# Edits to a minibinder against a Thalassotalea NTP transferase domain-containing protein

The target is an NTP transferase domain-containing protein from Thalassotalea.

Target sequence: MRGNNTCLGVVLAGGLSSRMGQNKAQLLHPKQQNMLSFSSALLTDVGVDGVVQSIGYNTQPTGANQIADKYPNLGPLGGIATVFETTPHVHSYLILPVDLPLLSAQCLSQLKQVGQLSQMACHFSDHYLPLYLPRTAMTELFFQNLKTSQANASKLTTKKDKSLSIRQLLKQIQHRAIGLDRAHQQQLFNCNTAEQWQQATNQLTLRVNDYE

Starting binder sequence: SLRARVLRFLRELRRAIRRFLAEAGDDDEIRNYLRLADILLERVRYSPDEFIEGLARQAIFVRRRFERARRRRQ

The predicted pose of the binder on its target:
Amino acid sequence: MRGNNTCLGVVLAGGLSSRMGQNKAQLLHPKQQNMLSFSSALLTDVGVDGVVQSIGYNTQPTGANQIADKYPNLGPLGGIATVFETTPHVHSYLILPVDLPLLSAQCLSQLKQVGQLSQMACHFSDHYLPLYLPRTAMTELFFQNLKTSQANASKLTTKKDKSLSIRQLLKQIQHRAIGLDRAHQQQLFNCNTAEQWQQATNQLTLRVNDYE
Amino acid sequence: SLRARVLRFLRELRRAIRRFLAEAGDDDEIRNYLRLADILLERVRYSPDEFIEGLARQAIFVRRRFERARRRRQ
Repeated sequence: MRGNNTCLGVVLAGGLSSRMGQNKAQLLHPKQQNMLSFSSALLTDVGVDGVVQSIGYNTQPTGANQIADKYPNLGPLGGIATVFETTPHVHSYLILPVDLPLLSAQCLSQLKQVGQLSQMACHFSDHYLPLYLPRTAMTELFFQNLKTSQANASKLTTKKDKSLSIRQLLKQIQHRAIGLDRAHQQQLFNCNTAEQWQQATNQLTLRVNDYE
Repeated sequence: SLRARVLRFLRELRRAIRRFLAEAGDDDEIRNYLRLADILLERVRYSPDEFIEGLARQAIFVRRRFERARRRRQ
């Protein structure tokens, strides 16, 4: 089998939203059991070669497709770094958060296609997620340095000047932003509060009822 | 061949970076570009032909970053 085109789907399923007081991955979705199932189905629909769940630091994996974050204080980047380190044979990643209930497979497929054709990290303008992330010399070095810096921080008093983030990753690598048109802007609506969740759920329910 | 040209480009880039470090002193950012040149040399040597164009673009990206960093230090 040719391994040079392997794309792994990654659902960032860790963390409890402080604004919502519950795990976003377990929020119910009108079209799937929950946001975790919805996000995983999107990745499957766009044809990734497998799907893994990035779960939180100090969380016990319950299956072979779950990868617990090794880095306690790096947010989404910590989950991405952990997956990247533990899957060295994978050539690219399509990374999806669990807070985009309006996202379509078509929108996500566009991101994957642009990223694969360009072999560059790819995201929508003004959004760091969802992210297509290829394994390049630059991405390997970034995560190699991240691993070293996190190990040395526990052994030395050397200060780190900045928090690592997806923004900092993108500054270090080749990347491309896809412009947002009106058709895509609503699909990237982030749900960070119960009110936002209700708004998105209402919109999805109205779409289902259009077939009368 | 494109592979041979990219290998030559990267060897020249690596030499230029090493010379700068020897003359201007140790620098973490510049050392990272040296590591990138080494990684890319290994990948160009062993990757299938269909990947060499992408590796060439990565090599050009590293040279651009090195040249910018060098100018800031002069």

All structures and binding effects here are computed estimates that only experiments could confirm.

Variant 1. The S47R, F61W variant is predicted to gain affinity over the starting binder. In the binder's third helix, W61 keeps the phenylalanine's contacts with target M138, I173 and Q174 and also reaches Q172. Loop position 47 has no stable contact with either side chain. The broader ring is the likelier cause, though the edits are not tested separately. Both enter the template, the best design so far.

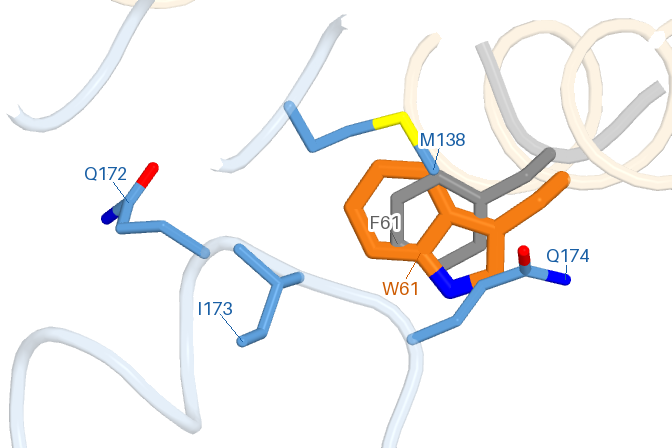
F61W beside target M138, Q172, I173 and Q174, with the old side chain gray, the new one orange and target residues blue. Only one of the repeated predictions is pictured each time, with dashes for its possible hydrogen bonds; the text follows the consensus of the predictions, so the two can differ.

Variant 2. Change: R43S. Predicted hold on the target: much looser. The template's R43, in the second helix, lies against target A137 and forms a salt bridge with E140. Serine has neither the reach nor the charge to do this, which probably explains why the variant cannot be placed reliably on the target. R43 stays.

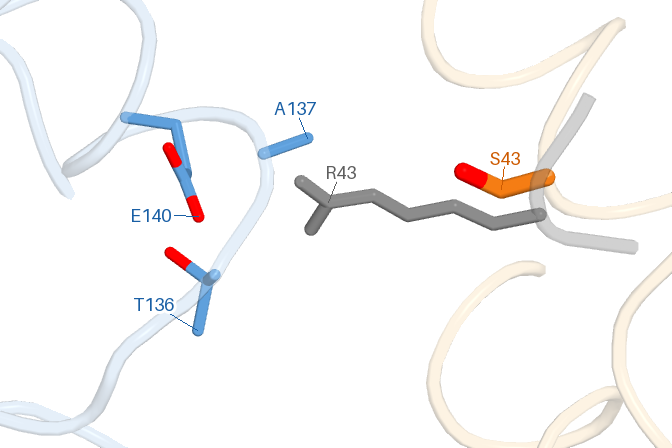
R43S with target T136, A137 and E140.

Variant 3. From what the model says, I39M likely enhances binding greatly. This second-helix position touches target A137 both before and after, so the contacts alone do not explain the gain. Unbranched, flexible methionine may fit around the small alanine better than isoleucine does. M39 joins the template.

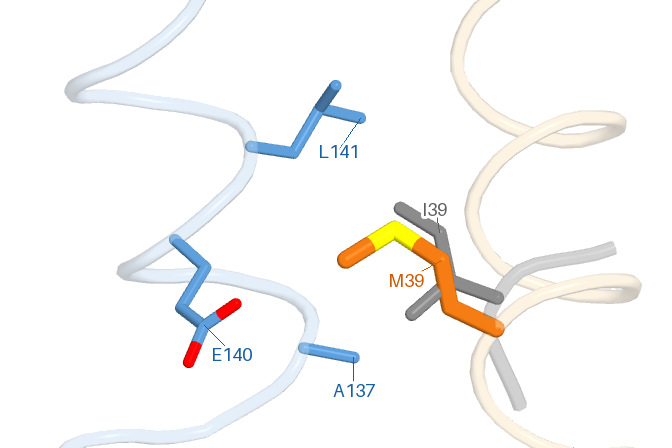
I39M with target A137, E140 and L141.

Variant 4. Predicted outcome of L40H, F51T and Q58N: a strongly destabilized complex. Binder H40 still meets target A137, N58 still meets M138, and R43 picks up T136. In the third helix, however, F51 rests against target N4, whereas T51 only grazes Q119. Losing the ring could be costly, as could putting polar histidine against alanine or shortening residue 58. The template is unchanged.

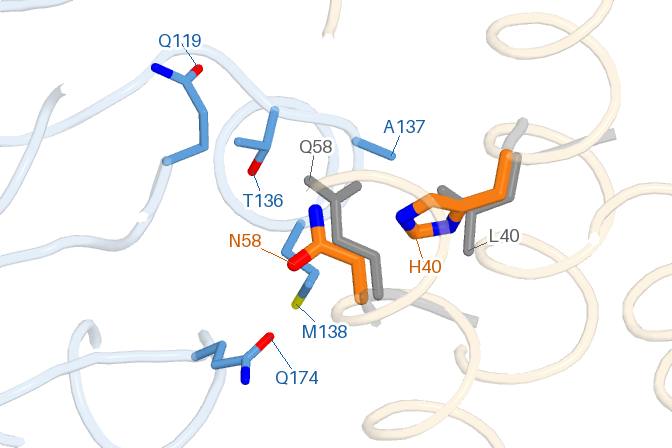
Q58N and L40H with target Q119, T136, A137, M138 and Q174.

Variant 5. Q58H with W61Y renders the binder far less sticky toward the target in the prediction. In the template, both third-helix residues touch target M138, and W61 extends over Q172 to Q174. No dependable bound structure emerges for the variant. A rigid histidine and a smaller, hydroxyl-bearing ring may fit this shared surface poorly. Neither edit is kept.

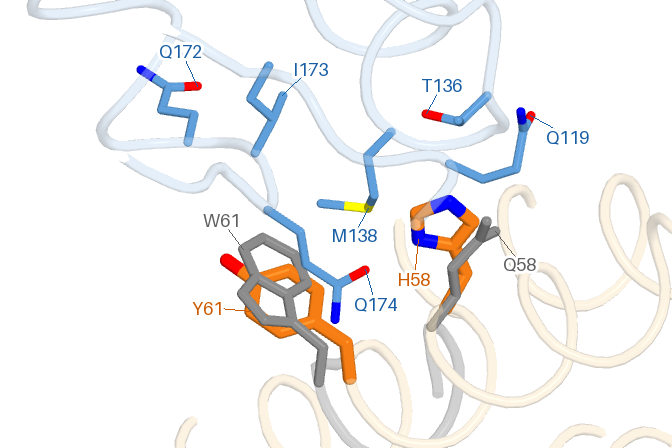
W61Y and Q58H with target Q119, T136, M138, Q172, I173 and Q174.

Variant 6. With Q58V and W61L, the binder likely ranks far below the template. Its position on the target becomes uncertain. Both replacements are hydrophobic but smaller, suggesting that nonpolar character alone cannot make up for lost reach around target M138. The template keeps Q58 and W61.

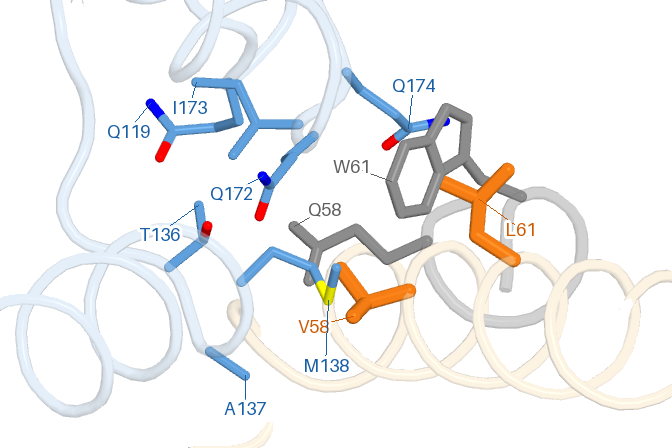
W61L and Q58V with target Q119, T136, A137, M138, Q172, I173 and Q174.

Variant 7. The N32D, L41R variant is expected to keep roughly the template's affinity. In the second helix, D32 touches target L141 and hydrogen-bonds to N145 just as asparagine does, consistent with their similar shapes and hydrogen-bond-accepting oxygens. Binder position 41 has no lasting target contact either way. The template stands.

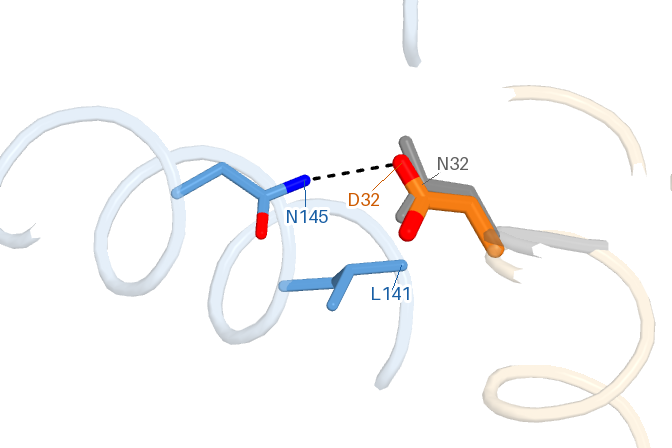
N32D with target L141 and N145.

Variant 8. Change: N32D, R35K and G54T. Predicted hold on the target: tighter. Binder D32 retains the contacts with target L141 and N145, and K35, like arginine, lies against L141. The new contact comes from the third helix, where T54 reaches target Q119 and glycine had no side chain to offer. That may explain the gain, but G54T is not isolated. All three edits enter the template.

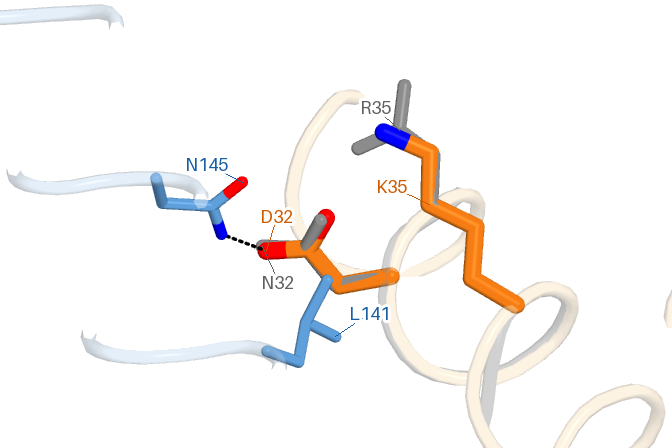
N32D and R35K with target L141 and N145.

Variant 9. From what the model says, L36M, R57Y and Q58Y together likely diminish binding sharply. The template's L36, in the second helix, nestles among target A137, M138 and L141. Its Q58 now touches T136 as well as M138, while R57 only brushes L117, S118 and Q174. The variant finds no convincing placement. Adjacent tyrosines may crowd the interface, or methionine may fit less well than L36. None is kept.

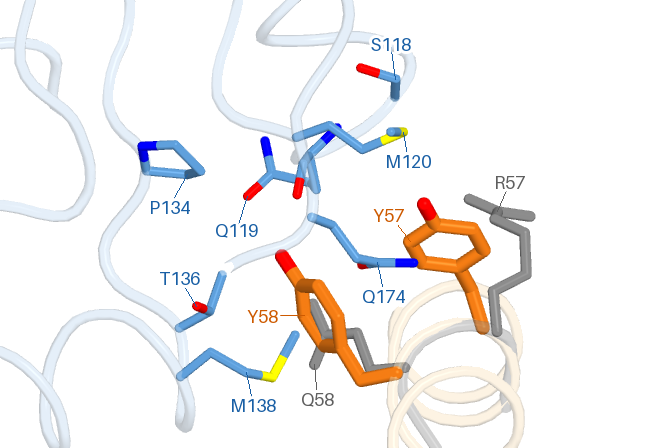
Q58Y and R57Y laid onto the earlier design's pose, with target S118, Q119, M120, P134, T136, M138 and Q174.

Variant 10. Predicted outcome of R47S, F51P and R57N: a much less stable complex. Binder position 47 remains without a steady partner, and N57 gains a backbone hydrogen bond with target Q174, but P51 loses the contact with target N4. Proline removes the aromatic ring and may also disturb the third helix, making it the leading suspect. The template is retained.

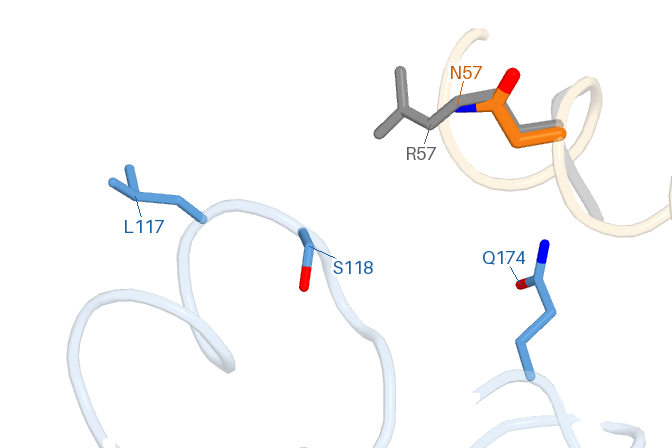
R57N with target L117, S118 and Q174.

Variant 11. M39Q, L40M and Q58R render the binder far less sticky in the prediction. The template's M39 now spans target A137 and L141, with L40 also against A137. The variant's binding mode is unresolved. Glutamine brings a polar amide to that nonpolar patch and arginine a bulky charge beside target M138; either could hurt, and L40M cannot be cleared. All three are dropped.

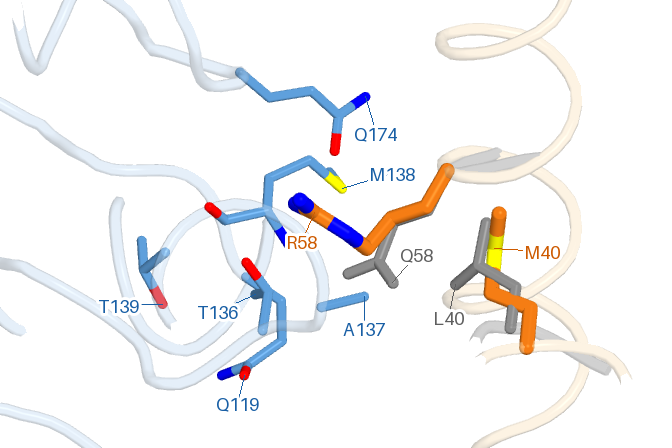
Q58R and L40M laid onto the earlier design's pose, with target Q119, T136, A137, M138, T139 and Q174.

Variant 12. With D32N, the binder likely ranks alongside the template. The contact with target L141 and the hydrogen bond to N145 both persist. This lone reversal suggests that charge matters little here, and that the gain in variant 8 comes from R35K, G54T or both. D32 stays.

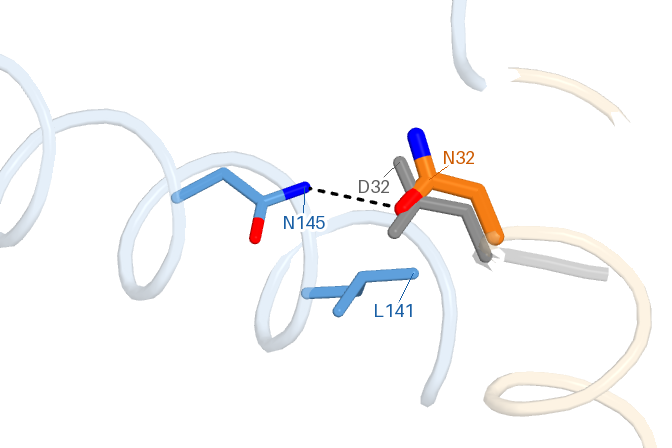
D32N with target L141 and N145.

Variant 13. The R47H, F51K, R65L variant is predicted to lose much of its affinity. The template's R65, in the third helix, hydrogen-bonds to the backbone of target K171, which a leucine side chain cannot do. F51K also removes the ring that meets target N4, while R47 has no regular contact to lose. No reliable complex is obtained, and the causes cannot be separated. The template stands.

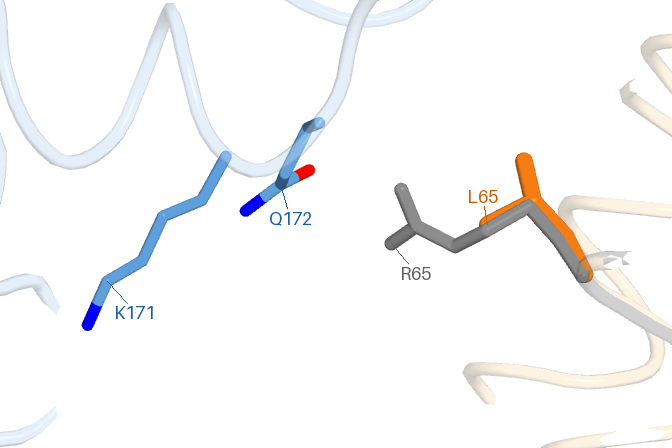
R65L laid onto the earlier design's pose, with target K171 and Q172.

Variant 14. Change: D32N, D38I and R65K. Predicted hold on the target: much looser. The variant cannot be positioned with confidence. D32N alone is about neutral, which points to the other edits. Lysine may not reproduce arginine's reach and geometry at the target K171 backbone. Binder D38 makes no steady target contact, so any harm from isoleucine there may be indirect. None is adopted.

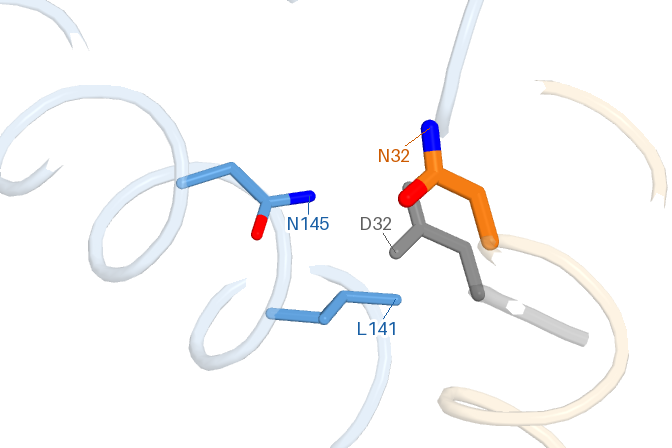
D32N with target L141 and N145.

Variant 15. From what the model says, Q58M with W61Y likely weakens binding severely. Again no trustworthy bound structure results. Methionine is close to glutamine in length but lacks its amide beside target T136 and M138, and tyrosine offers less ring surface toward target Q172 to Q174. W61Y is shared with variant 5, though never tested alone. The template is unchanged.

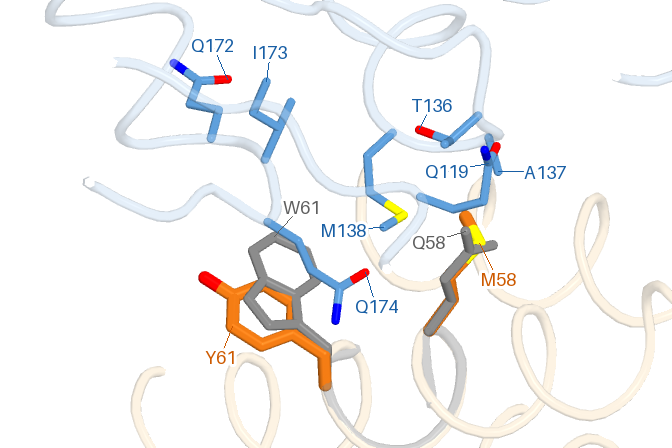
Q58M and W61Y laid onto the earlier design's pose, with target Q119, T136, A137, M138, Q172, I173 and Q174.

Variant 16. Predicted outcome of E42D and F51P: a heavily destabilized complex. Position 42, in the binder's second helix, has no stable target contact before or after, while P51 again gives up target N4. The parallel with variant 10 strengthens the case against proline, although aspartate also suits helices less well than glutamate. Neither edit is kept.

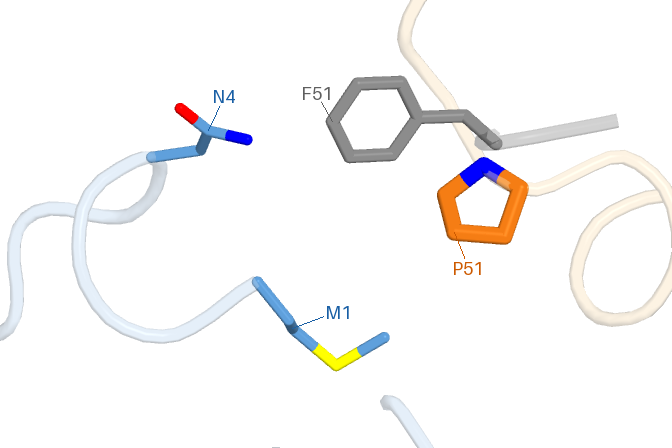
F51P with target M1 and N4.

The best design overall is variant 8, carrying N32D, R35K, I39M, S47R, G54T and F61W. It is predicted to bind far better than the starting binder, with a confidently modelled interface.

Final binder sequence: SLRARVLRFLRELRRAIRRFLAEAGDDDEIRDYLKLADMLLERVRYRPDEFIETLARQAIWVRRRFERARRRRQ

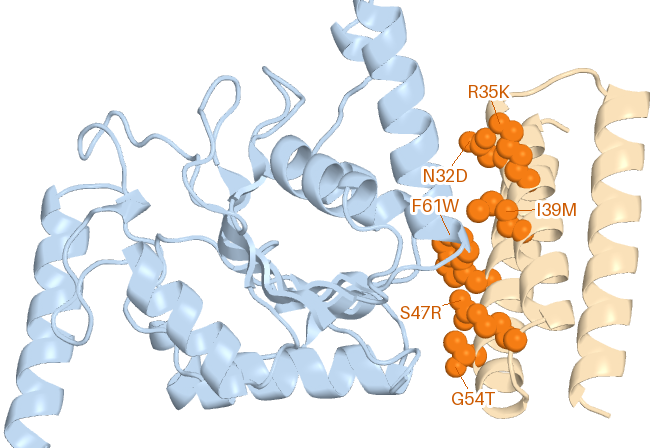
The whole final complex, with the target pale blue, the binder pale orange and side chains that differ from the start as orange spheres.

The predictions favor nonpolar cover for target A137, M138 and L141, supplied by binder L36, M39 and L40, with methionine at 39 the clearest single gain. Around this patch they favor arginine at binder position 43 to pair with target E140, and either aspartate or asparagine at 32 to hydrogen-bond with target N145. Binder K35 adds a long side chain against target L141.

On the binder's third helix, they favor a large aromatic, W61, across target M138 and Q172 to Q174, and Q58 beside target T136 and M138. Binder F51 against target N4, T54 against Q119 and R65 bonding to the K171 backbone complete the interface.

The predictions argue against shortening binder R43, putting proline at 51, and replacing F51, Q58, W61 or R65. Every variant that alters Q58 scores much worse, whether the substitute is smaller, larger, nonpolar or charged. Apart from R43, these cautions rest on combined edits, so the cost of each individual change remains an inference.